Client: What are we starting from?

Consultant: A nanobody against the crossover junction endodeoxyribonuclease RuvC from Fokinia. Every structure and binding effect here is a prediction; none of these binders has been made or assayed.

Target: MTYHVIGIDPGLRTTGWAILVKDKQNRNIHHAASGIIQSTNYQDDAERLYHIFAQLKEVIKYFSIDFAAIENTYVNKNAKTSIRLAQTRTAAMLACREHDISIKEYQAKTIKKRISGNGNADKETIMQYICLHLDIKIEEISPKIVMDQSDAIAIALCCISEID

Starting nanobody: EVQLVESGGGLVQPGGSLRLSCTTSTSLADLQVVGWYRQAPGKQRELVASINFFGFKNYADSMKGRFTISRDNARNTVFLEMNNLTTEDTAVYYCNAIGSDEGGDVAFYWGQGTQVTVSS

The predicted pose of the binder on its target:
Amino acid sequence: MTYHVIGIDPGLRTTGWAILVKDKQNRNIHHAASGIIQSTNYQDDAERLYHIFAQLKEVIKYFSIDFAAIENTYVNKNAKTSIRLAQTRTAAMLACREHDISIKEYQAKTIKKRISGNGNADKETIMQYICLHLDIKIEEISPKIVMDQSDAIAIALCCISEID
Amino acid sequence: EVQLVESGGGLVQPGGSLRLSCTTSTSLADLQVVGWYRQAPGKQRELVASINFFGFKNYADSMKGRFTISRDNARNTVFLEMNNLTTEDTAVYYCNAIGSDEGGDVAFYWGQGTQVTVSS
């Protein structure tokens, strides 16, 4: 039996997504796919948010996801930025709920600590631990979209590592 | 535009085997995932198997052990070997792929499908 987890990294310009698969018997975790959804060049927020929602629905439907993991990013300095990130996160959550997927939320420090043992680890350190956990060599995650989606991969990995 | 062309479908008796082929119009190295879905009459389309850029093979639980996905990068072709077929495997089998469009946005590509019919 396997579990499929999607990690979602909501962003202002792009939303990252990553899908990991865990084999329950041998506990191996594999990268299945990852990518981005562009949030650019939309006339208004409704169109932008609908695009994110619609594309995430297609990804979730394509892979038959069991659990979703979303980074819980609260306040930052800019109120407009905070609102736009919350809107993006909501679109992602709605896409998950339409497919009746359990949603788990994680703080950035929790994700980093679970992956590397250090809640303040930098991005390169997190990528090294991602490669270790997924049994992938760094050269194999070359410029195929995977390298640019390390945050979404980390979010998914944090979640799927809890599943036994 | 990425085009996917399936072949190898047909009629087979229970317990038999078939090999499906999917040839892509672009290099397999440019696609993140290539795989097979199937849709039986009155049912939703479901994953059968996929293979990603790293070579990781993902199978639906019910197909594990009977079906094998593989690829030939030189011929831009992905294969599905289906063994010990039962009438419940009767469906249209679609090749599909995940890549990126010109803007970097996720893109999904689908073939026309090939019919597999398992009956005595």

Numbering is sequential along each chain, with no antibody scheme. The binder's CDR2 lies against the target strand around H31 and A32, while CDR3 spans I36 to Q38 and the helix carrying Y62. The best design so far serves as the parent.

Client: What happens with F56Y and F108M together?

Consultant: F56 in CDR2 rests on the target's V21, H30 and A32, and F108 in CDR3 on its E58, V59 and Y62. This design is predicted to bind much more weakly. No reliable pose emerges, so neither the new contacts nor each mutation's share can be established.

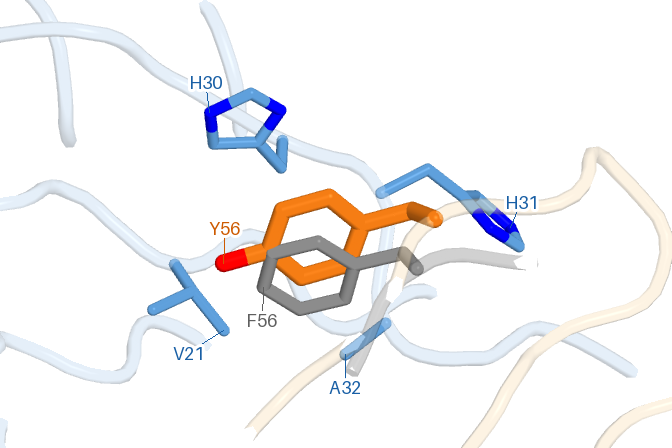
F56Y beside target V21, H30, H31 and A32, with the old side chain gray, the new one orange and target residues blue. Here and below, any dashes link polar atoms that lie close in one sampled model; the text follows the consensus of the predictions, so the two can differ.

Client: And F53T with F54T?

Consultant: In CDR2, F53 touches the target's K144, and F54 its H31, I136, E140 and I141. The pair is predicted to bind more tightly and becomes the parent. Neither threonine makes a lasting contact, though binder Q32 gains one with target A33. Shedding bulk may let the loops settle better, but the contacts alone don't explain the gain.

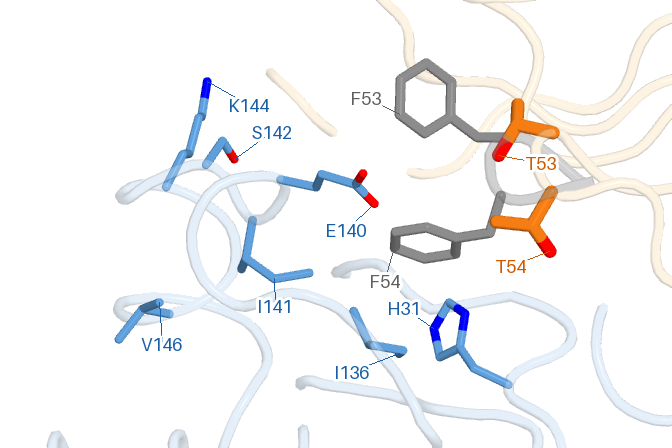
F53T and F54T near target H31, I136, E140, I141 and K144.

Client: What about F108Y?

Consultant: The phenylalanine lies against target E58, V59 and Y62. Adding a hydroxyl is predicted to weaken binding. Tyrosine misses V59, and binder V106 loses its backbone hydrogen bonds to target I36 and Q55. The polar tip probably suits this spot poorly and displaces the loop.

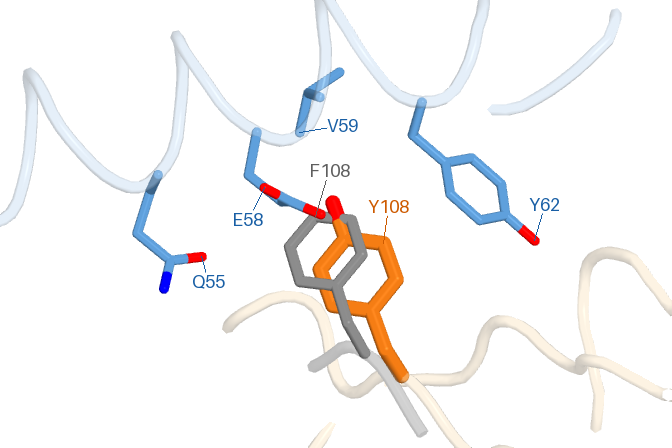
F108Y with target Q55, E58, V59 and Y62.

Client: How does G103R fare?

Consultant: This CDR3 glycine offers only a backbone hydrogen bond to target Q38. With arginine, the design is predicted to bind more tightly, and it is carried forward. R103 keeps that bond, lies along Q38 and hydrogen-bonds to the backbone of target T40, while binder V106 gains target V59. A long side chain with a donor at its tip seems to anchor the loop.

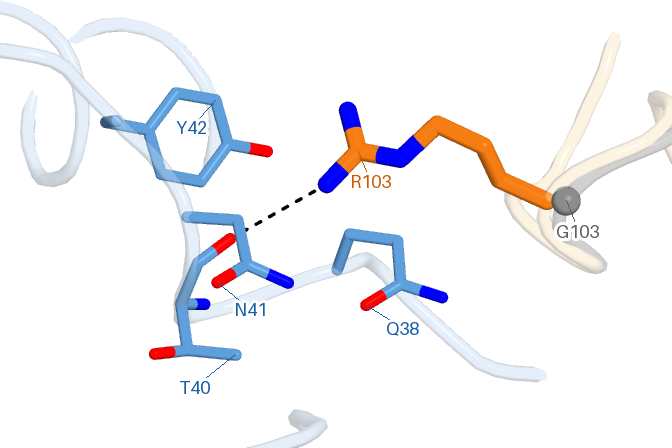
G103R with target Q38, T40, N41 and Y42.

Client: Suppose N52S is combined with R103G?

Consultant: N52 in CDR2 hydrogen-bonds to the backbone of target H31 and A32, and R103 holds Q38 and T40. Much weaker binding is predicted. Serine merely touches A32, glycine retains only the backbone bond to Q38, and binder V106 loses its bond to target Q55. Giving up polar anchors in both loops probably compounds the cost.

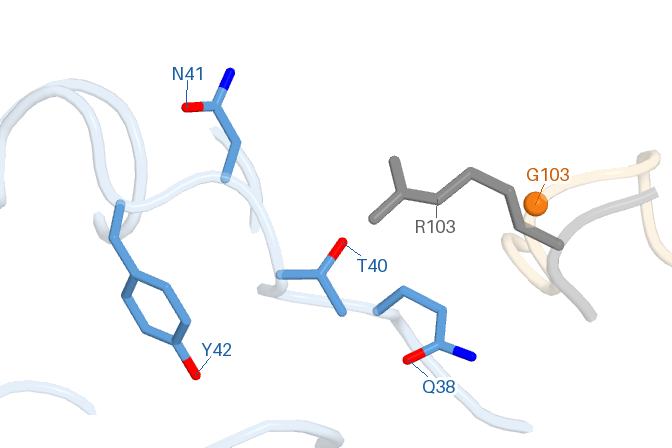
R103G with target Q38, T40, N41 and Y42.

Client: What does N58E do?

Consultant: The binder's N58, in CDR2, hydrogen-bonds to target H4. Glutamate is predicted to bind more tightly, so it joins the parent. It preserves the bond and also rests against H4 and V21, suggesting that its extra length fits this strand surface better.

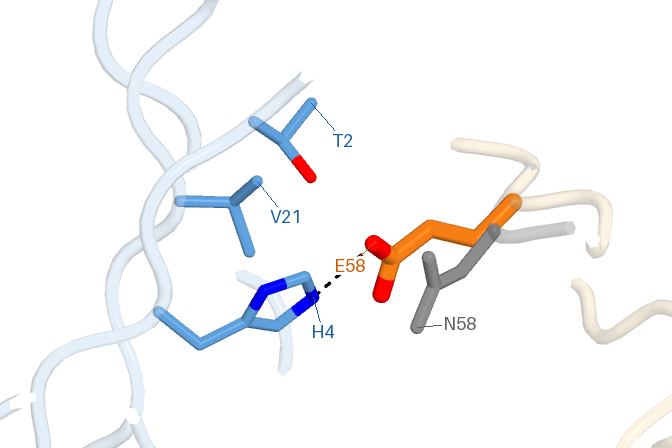
N58E with target T2, H4 and V21.

Client: And T53R with F108L?

Consultant: T53 has no steady partner, while F108 covers target E58, V59 and Y62. The design is predicted to bind more weakly. Arginine only grazes target S142 and I145, and leucine misses V59. That echoes the tyrosine at 108, though either mutation could be responsible.

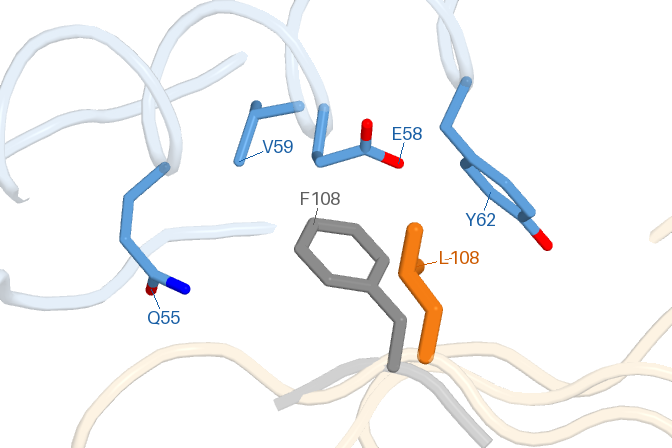
F108L with target Q55, E58, V59 and Y62.

Client: How about N52V and R103L?

Consultant: N52 bonds to the target backbone at H31 and A32, and R103 to Q38 and T40. Predicted binding is weaker than the parent's. Valine touches A32, leucine just brushes Q38, and binder V106 loses its backbone pairing with target I36. Hydrocarbon side chains cannot supply the missing hydrogen bonds, which likely matters.

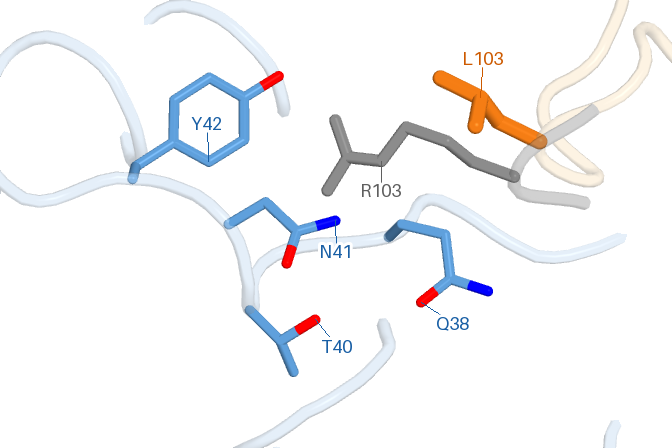
R103L with target Q38, T40, N41 and Y42.

Client: What comes of V33A with I98F?

Consultant: V33 in CDR1 lightly contacts target A32, A33, Y62 and F63, and I98 in CDR3 sits against Y62 and F63. This combination is predicted to bind far more weakly. Alanine makes no steady contact, phenylalanine trades Y62 for target W17, and the pairing of binder V106 with target I36 disappears. Reshaping both may unseat CDR3.

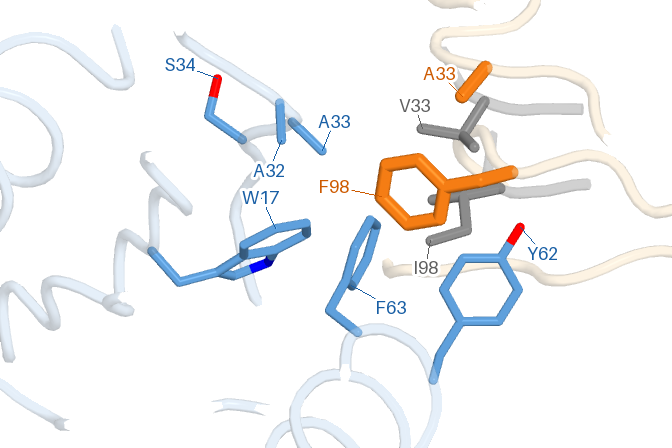
V33A and I98F with target W17, A32, A33, Y62 and F63.

Client: What about N52T alone?

Consultant: Asparagine's amide bonds to the backbone of target H31 and A32. With threonine, the nanobody is predicted to bind more weakly. It touches A32 without those bonds, and binder F56 loses its own contact with A32. The hydroxyl apparently cannot replace the longer amide.

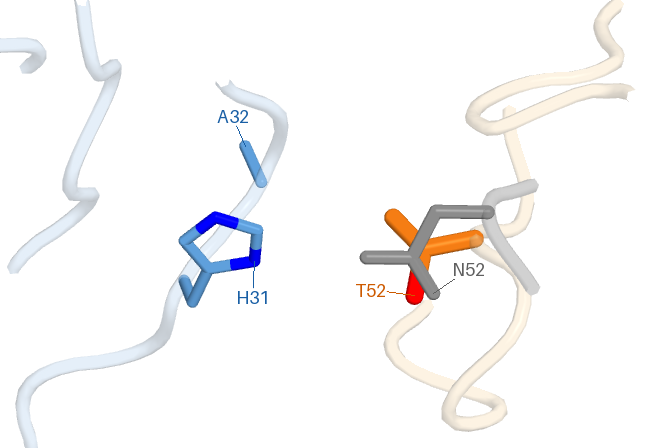
N52T with target H31 and A32.

Client: And N52T together with F56Y?

Consultant: N52 holds the H31 and A32 backbone, with F56 alongside on target V21, H30 and A32. Again, weaker binding is predicted. Threonine lacks the hydrogen bonds, and tyrosine keeps V21 and H30 but not A32. N52T alone causes those same losses, so tyrosine shows no clear effect of its own.

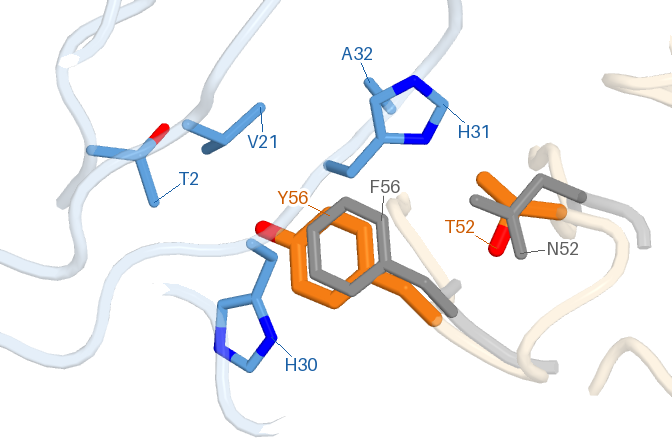
N52T and F56Y with target V21, H30, H31 and A32.

Client: What does I98F do by itself?

Consultant: Isoleucine contacts target Y62 and F63. Predicted binding is essentially unchanged, and the parent stays. The ring keeps both and adds target W17, but the binder's framework Y37 loses Y62 and R103 loses its backbone bond to Q38, so gains and losses may cancel. The earlier large drop therefore seems to require V33A, alone or in combination.

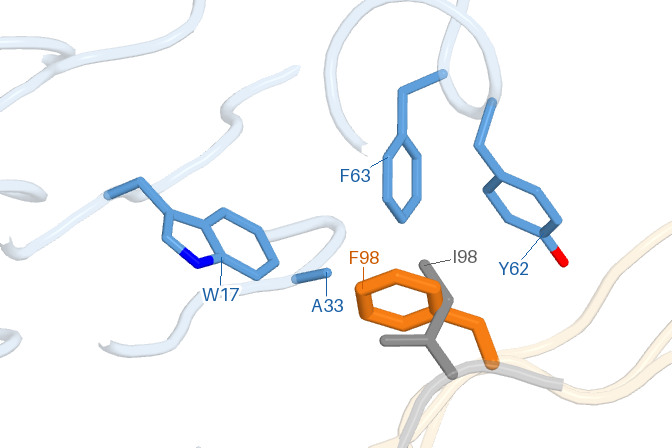
I98F with target W17, A33, Y62 and F63.

Client: How do Q32E and G55D fare?

Consultant: Q32 in CDR1 touches target A33 and S34 and bonds to the S34 backbone; G55 in CDR2 has no stable contact. The design is predicted to bind about as well as the parent and isn't kept. Glutamate retains A33 and the hydrogen bond, while aspartate finds no partner, which may explain the indifference.

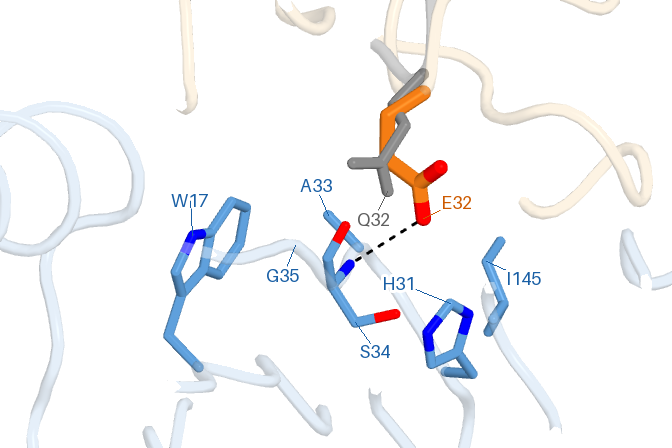
Q32E with target H31, A33, S34 and G35.

Client: And Q32E without G55D?

Consultant: It replaces the same glutamine, at target A33 and S34. No appreciable change in binding is predicted, so the parent stands. Glutamate packs less against S34 but still bonds to its backbone, suggesting that either side chain can do this job.

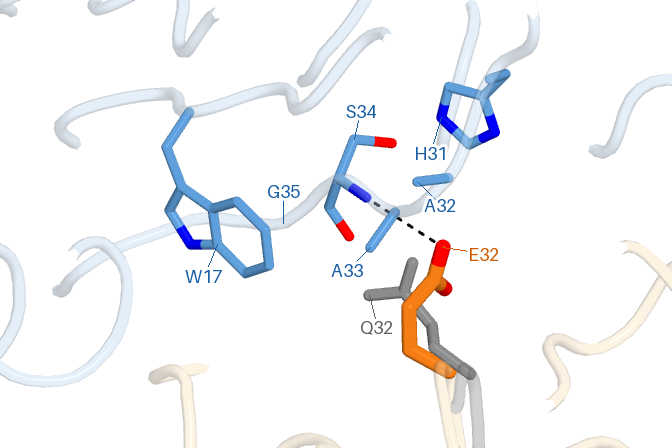
Q32E with target A32, A33, S34 and G35.

Client: What about N52I?

Consultant: It replaces the amide bonded to target H31 and A32. This design is predicted to bind much more weakly. Isoleucine only rests on A32; binder F56 loses A32, and binder E58 its packing against target H4. New hydrogen bonds from binder E58 to target T2 and R103 to target Y42 don't compensate. A bulky nonpolar group probably crowds backbone that needs a polar partner.

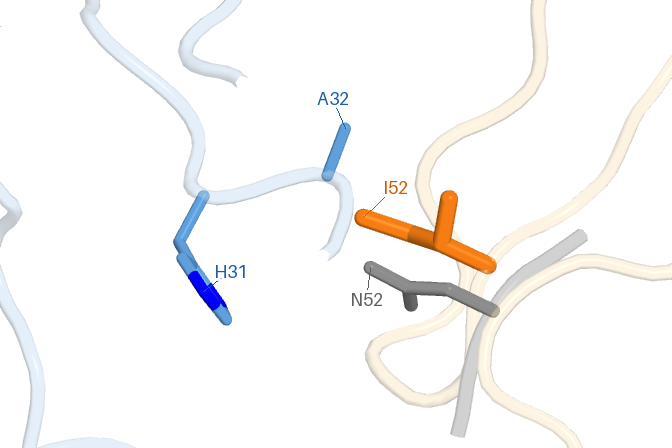
N52I with target H31 and A32.

Client: And N52T with S100L?

Consultant: N52 has its bonds to H31 and A32, whereas S100 in CDR3 has no consistent target contact. The pair is predicted to bind more weakly. Threonine again only touches A32, leucine finds no partner, and binder D105 packs less against target I37 and Q38. N52T could account for the decline by itself.

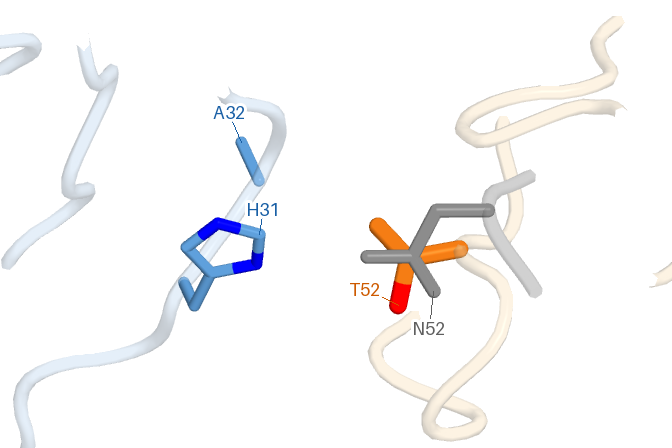
N52T with target H31 and A32.

Client: Which design comes out best overall?

Consultant: The one carrying F53T, F54T, N58E and G103R. It is predicted to bind much more tightly than the start, with a confidently modelled interface.

Final nanobody: EVQLVESGGGLVQPGGSLRLSCTTSTSLADLQVVGWYRQAPGKQRELVASINTTGFKEYADSMKGRFTISRDNARNTVFLEMNNLTTEDTAVYYCNAIGSDERGDVAFYWGQGTQVTVSS

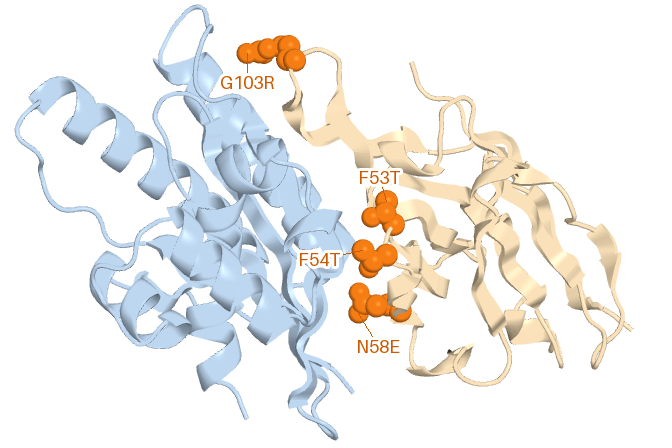
The final complex, with the target pale blue, the binder pale orange and the side chains that differ from the start as orange spheres.

Client: So what does this target want from a binder?

Consultant: The predictions favor polar partners for its backbone, with nonpolar packing nearby. In CDR2, that means asparagine at 52 for target H31 and A32, glutamate at 58 for H4 and V21, and an aromatic ring at 56. Threonines at 53 and 54, judged as a pair, are preferred to phenylalanines. In CDR1, glutamine or glutamate at 32 serves the S34 backbone.

In CDR3, they favor arginine at 103 for target Q38 and T40, phenylalanine at 108 for V59 and Y62, and isoleucine or phenylalanine at 98 beside F63. Binder Y37 and N96 hold target Y62, D105 holds Q38 and H51, and V106 pairs with I36, although none of those binder positions is varied.

The predictions argue against replacing N52, putting tyrosine at 108, and shrinking V33 while enlarging I98. Other designs that lose R103 or F108 also fare worse, though always alongside another mutation.